Reading a minibinder's interface with a bacterial prolyl isomerase

The target, a bacterial peptidyl-prolyl cis-trans isomerase: MAITKETRILMHYTLKDGEGNLLETTYGGEPFFFLCGVGLFVPALEKELMNLFDGDRKIIVISSEEGYGHKDEKLILKIPRGQLPEGDIQIGYKLMRKSESGESEIYRVTGFLDDWVFLDANHPLAGKELHYEVEILHVEYTRAINLAYFNKQQTGKQKES

The starting design, an 88-residue minibinder: MSEKAKVLKKQLKSQIKRLENILKNYEENRNGESKEEAKAIFEWLVEKYLEVLAKLVKELEEEDPEEVEEILEEMEELIEKIKKYLNR

The two are predicted to dock like this:
Amino acid sequence: MAITKETRILMHYTLKDGEGNLLETTYGGEPFFFLCGVGLFVPALEKELMNLFDGDRKIIVISSEEGYGHKDEKLILKIPRGQLPEGDIQIGYKLMRKSESGESEIYRVTGFLDDWVFLDANHPLAGKELHYEVEILHVEYTRAINLAYFNKQQTGKQKES
Amino acid sequence: MSEKAKVLKKQLKSQIKRLENILKNYEENRNGESKEEAKAIFEWLVEKYLEVLAKLVKELEEEDPEEVEEILEEMEELIEKIKKYLNR
Repeated sequence: MAITKETRILMHYTLKDGEGNLLETTYGGEPFFFLCGVGLFVPALEKELMNLFDGDRKIIVISSEEGYGHKDEKLILKIPRGQLPEGDIQIGYKLMRKSESGESEIYRVTGFLDDWVFLDANHPLAGKELHYEVEILHVEYTRAINLAYFNKQQTGKQKES
Repeated sequence: MSEKAKVLKKQLKSQIKRLENILKNYEENRNGESKEEAKAIFEWLVEKYLEVLAKLVKELEEEDPEEVEEILEEMEELIEKIKKYLNR
């Protein structure tokens, strides 16, 4: 029986980046319910989930290309410290600057070297793999359920096979 | 309520729980050595998951608008908690 995009899935999962940092987990709480095809996960993950069945456990690695993309070096800047406000500027400090294209971007301080400060406006998950550990608890075929309901509502007199 | 609306509500409640899980995970791990990177990732995930939630609310509104009010009530406390973290 083929799994389709209208399949309902109940699962536990843990999401880590490629460095092992925990980003999200359903463990310790209720499993996650979703209907495939509505965009709750990146398309590459949903594709892998459509191949799984009740009781399956799998580690699914989503490349940065299929996840949130690669880092854009044009969004990484090096500026003199004197361009920053006085006081203690720490890693994670946010400021708005115009990019080379003229658009305003929010940059985050990522480091210091001598009199220079490094800034990064990339998406924080850019360049990262996504490591999903999934446990499929239940899979239901919504198409079959909808067809049974539809036949019952249309008439009770027209017999299905 | 139609079967589609029932499924949409169940998806919405799961997505709300997903956001609660992200907040809990962040609160439990925010004091580590990489706390600024963890905060940036947390903020982005919250924003992304809120975008998905908004799409699902719109779909439910199109299918059965009377059911949207219950979902919005469930979101209220969560949204206020999220606002606290997104502006830090």

The binder's first helix lies along a target strand bearing Phe32, Phe33 and Leu35, and reaches Glu24. Its second helix meets target Leu40, Lys94, Arg108 and the loop from His123 to Leu125. Every structure and binding effect here is a computed prediction, not a measurement. Each candidate edits the current lead, initially the starting design, and is compared with it.

True or false: Q11F/N25S is predicted to favor binding? False; it strongly disfavors it. In the first helix, binder Gln11 rests against target Phe33 and Leu35 and hydrogen-bonds to the Leu35 backbone, while binder Asn25 only grazes the target. Phenylalanine cannot make that bond, which may be why the candidate has no reliable placement.

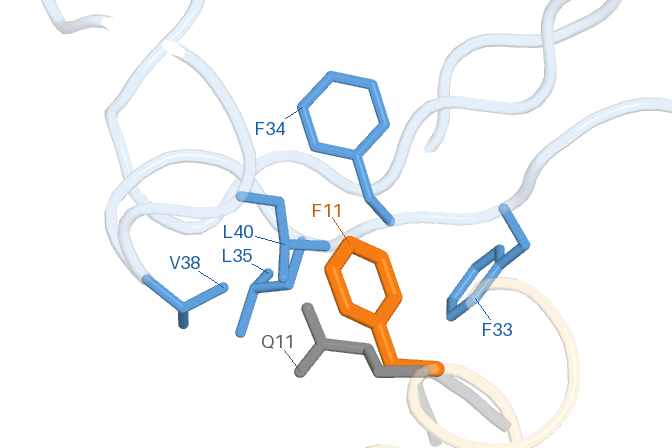
Q11F laid onto the earlier pose near target Phe33 and Leu35, with the old side chain gray, the new orange and target residues blue. Here and below, any dashes link polar atoms that lie close in one sampled model; only those that persist from model to model count as bonds in the text.

Is the S14P/R18F variant expected to bind worse? Yes, far worse. Binder Ser14 hydrogen-bonds to the target's Phe33 backbone, and binder Arg18 engages target Tyr13 and Glu24. Proline tends to break helices and phenylalanine offers no polar group, so either could account for the uncertain pose.

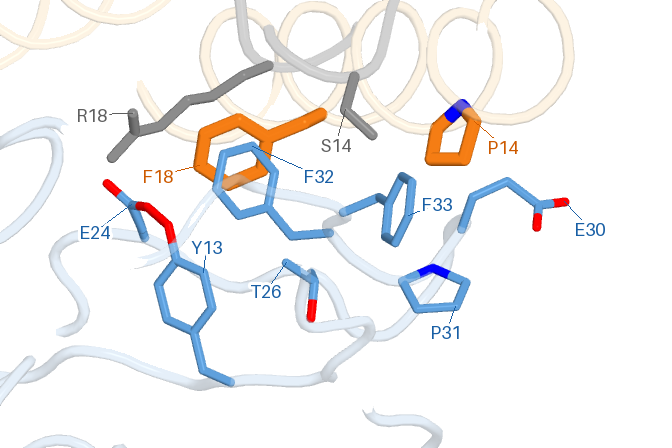
S14P and R18F beside target Tyr13, Glu24, Phe32 and Phe33.

How does predicted affinity change with N21Q/N31D? It rises, and this becomes the current lead. Binder residue 21 trades light contact with target Thr25 and Thr26 for light contact with Gly28 and Gly29; binder loop residue 31 makes no lasting contact either way. The pose shifts, giving binder Lys17 a salt bridge to target Glu30 while binder Arg18 lets go of target Tyr13 and Phe41. The gain may come from this resettling.

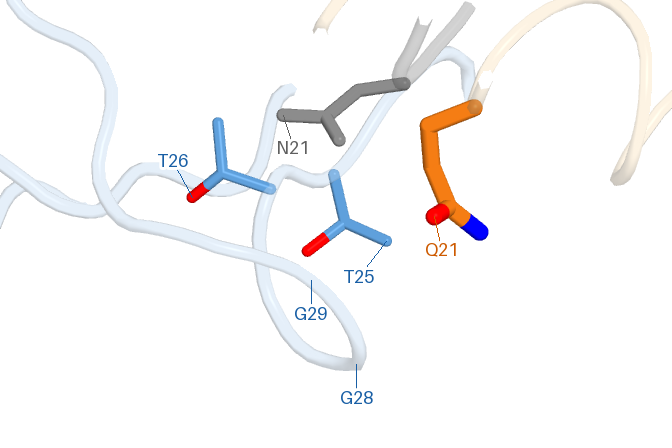
N21Q near target Thr25, Thr26, Gly28 and Gly29.

Could you judge whether K48W/K55E makes a better or worse predicted binder? A much worse one. On the second helix, binder Lys48 lies against target Leu40 and binder Lys55 skims target Val38. Afterward no dependable pose emerges. Tryptophan may be too bulky here, though the charge reversal at 55 could also be responsible.

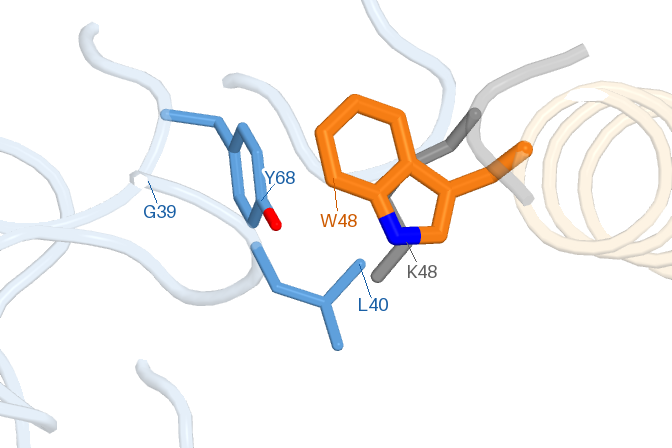
K48W beside target Gly39, Leu40 and Tyr68.

In your opinion, does K48Y/V52Y push predicted affinity up or down? Sharply down. Binder Lys48 and Val52 both touch target Leu40, and Val52 also meets target Val38. With two tyrosines the placement becomes doubtful, suggesting that this greasy loop leaves little room for large rings.

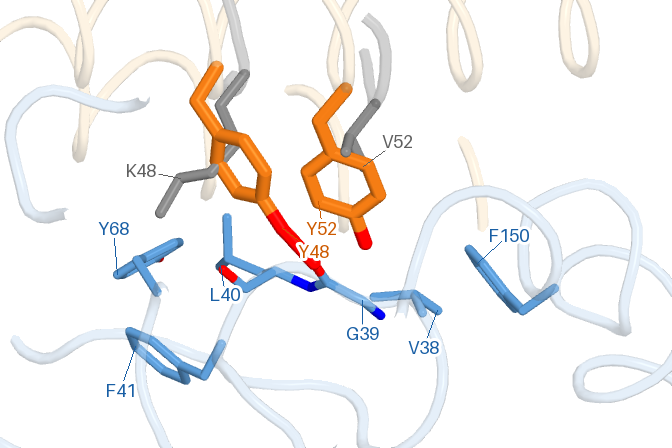
K48Y and V52Y around target Val38 and Leu40.

True or false: E47N/Y49I should favor binding in the model? False; it disfavors it heavily, leaving no trustworthy pose. Binder Glu47 forms a salt bridge with target Lys94, and binder Tyr49 hydrogen-bonds to target Tyr13 and Glu24 while touching Phe32 and Leu40. The edits remove both charge and hydroxyl, so their effects cannot be separated.

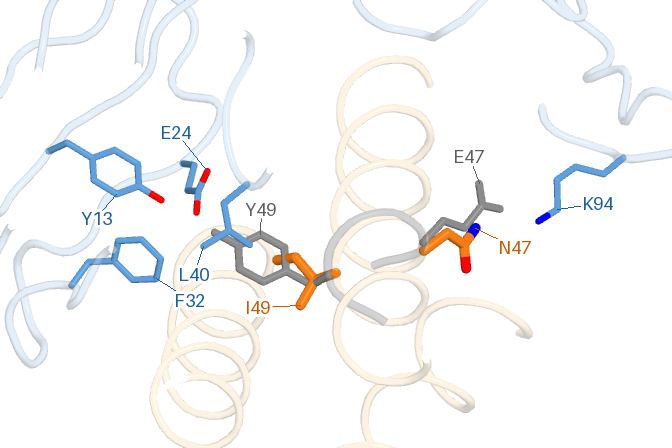
E47N and Y49I with target Tyr13, Glu24, Phe32 and Lys94.

Is Q15R/R88A predicted to bind worse? Yes, much worse, and the binder finds no clear position. Binder Gln15 sits against target Phe32, whereas the terminal binder Arg88 merely brushes target Ile91. A long, charged side chain may fit poorly on the hydrophobic surface facing position 15.

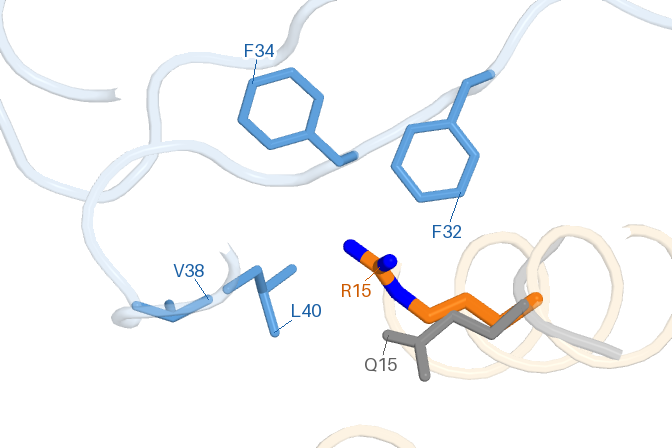
Q15R near target Phe32, Phe34 and Leu40.

What happens to predicted affinity with Q15K/E37G? It falls steeply, again without a settled pose. Another positive charge replaces binder Gln15 beside target Phe32, which fits the same inference. But glycine also removes binder Glu37's salt bridge to target Lys128 and may loosen the second helix.

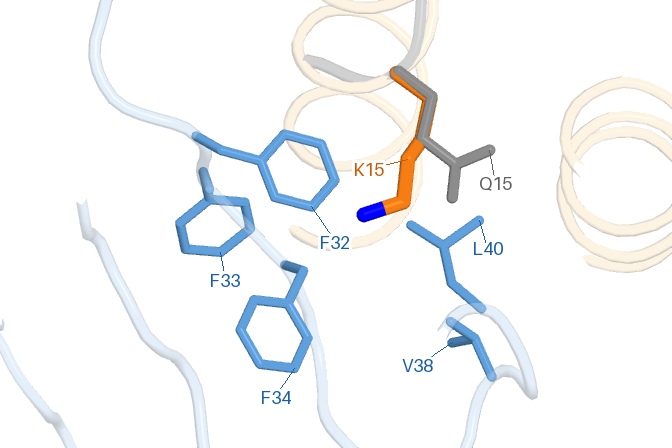
Q15K laid onto the earlier pose near target Phe32, Phe34 and Leu40.

Would you call R18K/Q21N a better or worse binder, as modelled? Far worse. Binder Arg18 now pairs with target Glu24, hydrogen-bonds to the Thr25 backbone and touches Thr26 and Phe32. Lysine keeps the charge but perhaps not the bonding geometry, and the pose turns unreliable. Binder residue 21 simply reverts to asparagine, although that may undo the earlier shift.

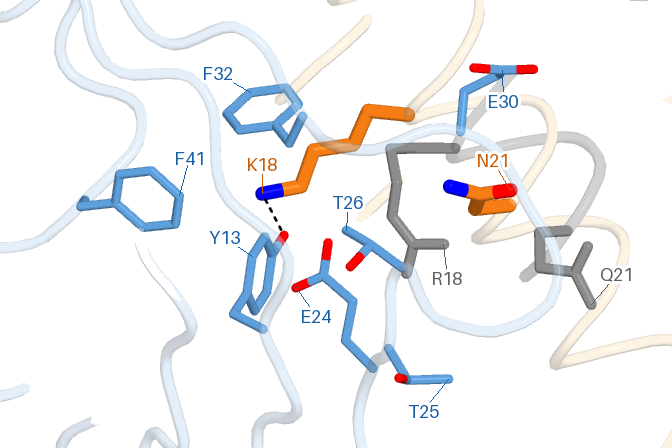
R18K and Q21N near target Glu24, Thr25, Thr26 and Glu30.

Which way does R18E/E43A push computed affinity? Well down, with no credible pose. Glutamate at binder position 18 would face target Glu24, where repulsion is likely. Alanine also deletes the salt bridge from binder Glu43 to target Lys94, so both helices give up a charged partner.

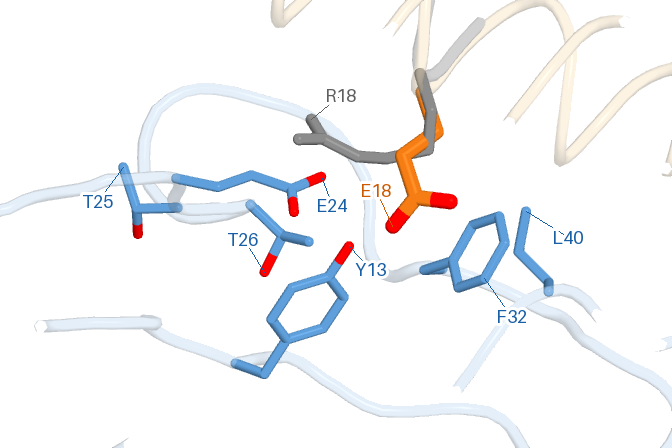
R18E laid onto the earlier pose near target Glu24, Thr25 and Phe32.

True or false: V7A/W44Y favors predicted binding? False; it disfavors it greatly, and the placement is uncertain. Binder Val7 touches target Arg8 and Leu35. Binder Trp44 nestles among target Tyr68, His123, Pro124 and Leu125, hydrogen-bonding to His123. Both replacements are smaller and probably fill these spaces less well.

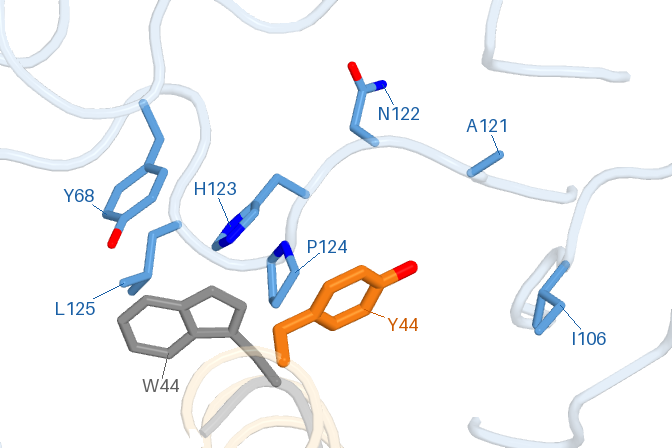
W44Y among target Tyr68, His123, Pro124 and Leu125.

Is E36F/Y49N expected to bind worse? No, about equally, and the current lead stays. Binder residue 36 keeps contact with target Ile91 but loses Thr110, and binder Asn49 retains none of the tyrosine's steady contacts. New hydrogen bonds, from binder Arg18 to target Tyr13 and binder Gln21 to the target's Gly29 backbone, may compensate, though binder Gln11 loses its backbone bond. Losing Tyr49 therefore need not explain the E47N/Y49I result.

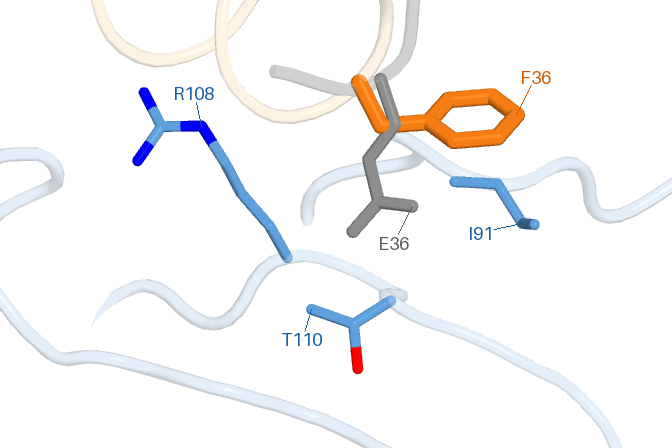
E36F near target Ile91, Arg108 and Thr110.

How does predicted affinity respond to A40L/K55E? It falls a long way. Leucine at binder position 40 firms up a faint contact with target Arg108 and Pro124, but binder Glu55 drifts from target Val38, and binder Val7 leaves target Leu35. These modest changes hardly explain so large a drop. K55E now appears in two poor candidates, making it a suspect.

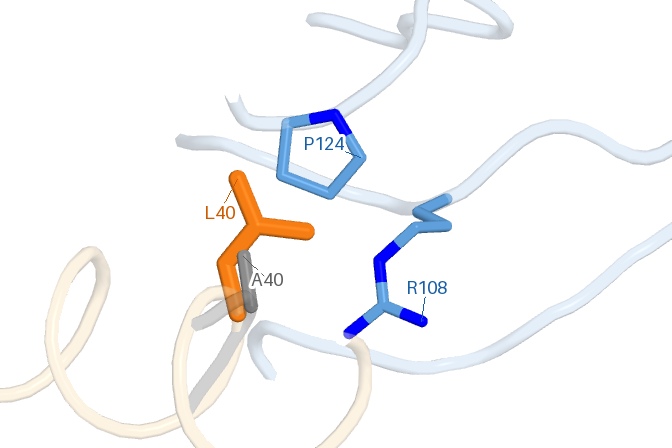
A40L beside target Arg108 and Pro124.

Could you say whether L45F/L56W gives a better or worse predicted binder? A much worse one, with no convincing pose. On the second helix, binder Leu45 lies against target Glu24 and binder Leu56 against target Val38. Larger rings may crowd the interface or disturb the binder's own core.

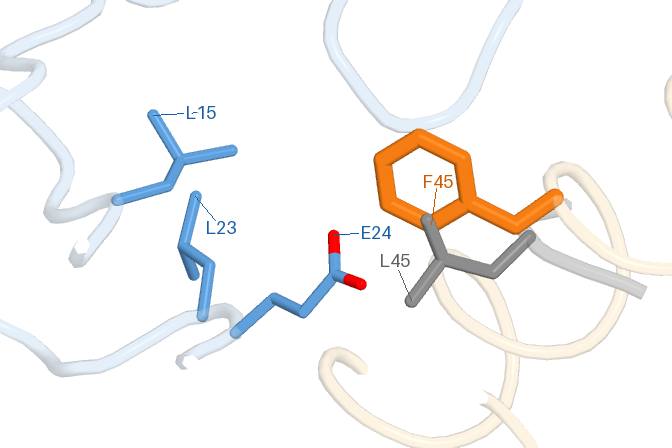
L45F near target Leu15, Leu23 and Glu24.

Do you think V7W/E36L moves predicted affinity up or down? Far down. Binder Trp7 touches target Arg8 and Phe33 instead of Arg8 and Leu35, and binder Leu36 only skirts target Ile91. Despite some new contacts, the binder loses Glu3's salt bridge to target Arg8, Lys10's contact with target Phe33 and Gln11's backbone bond. The bulky ring may be displacing the first helix.

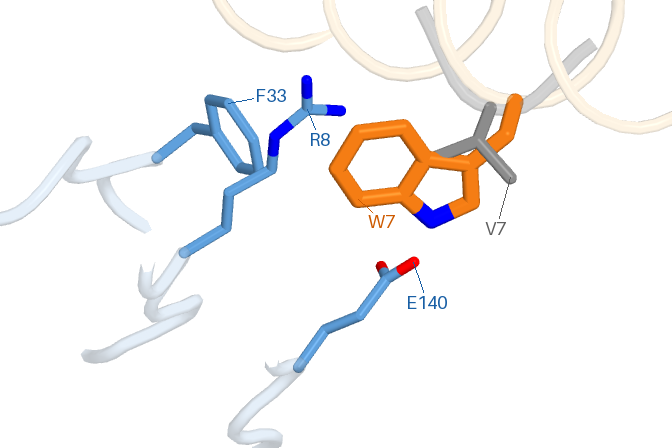
V7W near target Arg8 and Phe33, with the old binder laid onto the new pose.

True or false: K4F/K10R is computed to favor binding? True, and it becomes the current lead. Binder position 4 has no steady partner before or after, and binder Arg10 lies against target Phe33 as lysine did. Arginine's flat, charged tip can stack well on an aromatic ring, but the unchanged contacts do not explain the gain.

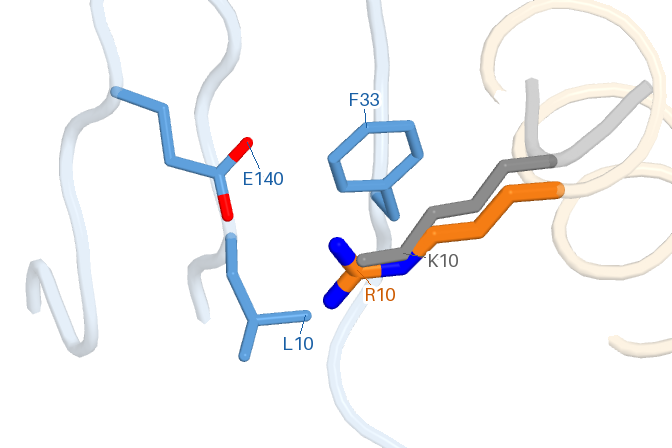
K10R near target Leu10, Phe33 and Glu140.

Is the R18Q/A40Q variant predicted to bind worse? No, better, and both edits are kept. Binder Gln18 replaces the salt bridge to target Glu24 with a hydrogen bond and preserves the contacts with Thr25, Thr26 and Phe32. Binder Gln40 reaches target Pro124 as well as Arg108. Elsewhere, binder Tyr49 gains packing against target Glu24, while the salt bridges from binder Glu37 and Glu47 disappear. Neither edit can take sole credit, but position 18 apparently needs suitable hydrogen bonding more than positive charge.

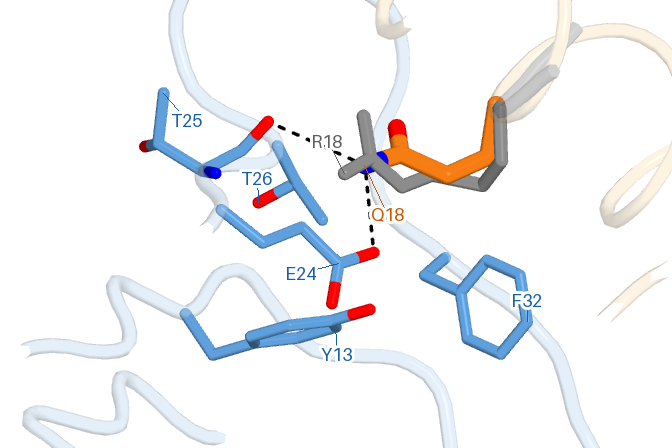
R18Q beside target Glu24, Thr25, Thr26 and Phe32.

That candidate is the best overall. It carries K4F/K10R/R18Q/N21Q/N31D/A40Q, has a confidently modelled interface, and is predicted to bind far better than the starting design.

Its sequence: MSEFAKVLKRQLKSQIKQLEQILKNYEENRDGESKEEAKQIFEWLVEKYLEVLAKLVKELEEEDPEEVEEILEEMEELIEKIKKYLNR

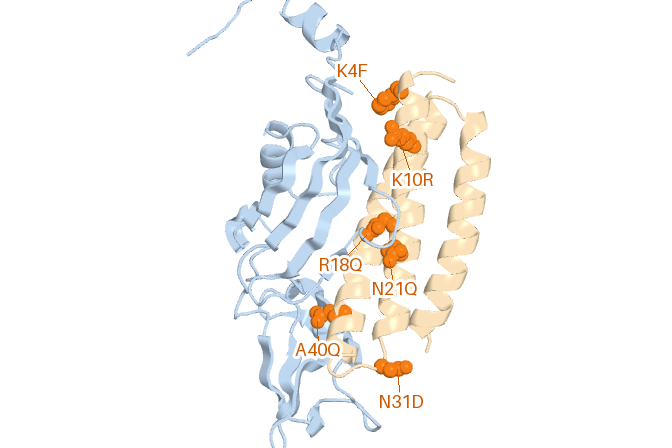
The final complex, target pale blue and binder pale orange, with side chains that differ from the start as orange spheres.

What does this target want? Since the edits came in pairs, preferences at single positions remain inferences. On the binder's first helix, the predictions favor compact Val7 and long, basic Arg10 against target Phe33, with Gln11 and Ser14 hydrogen-bonding to that strand's backbone. They favor neutral Gln15 beside target Phe32, and glutamine or arginine at 18 to engage target Glu24 and Thr25.

On the second helix, they favor Trp44 against the target's His123 loop, Glu43 opposite target Lys94, and Gln40 reaching target Arg108 and Pro124. Binder Lys48, Val52, Lys55 and Leu56 cover target Val38 and Leu40, with Lys48 also pairing with target Glu24. Binder Tyr49 contributes hydrogen bonds but seems replaceable.

The predictions argue against proline at binder position 14, positive charge at 15, phenylalanine, lysine or glutamate at 18, and glutamate at 55. They also discourage shrinking Trp44 or placing large rings at 7, 11, 45, 48, 52 or 56, even where the facing target surface is hydrophobic.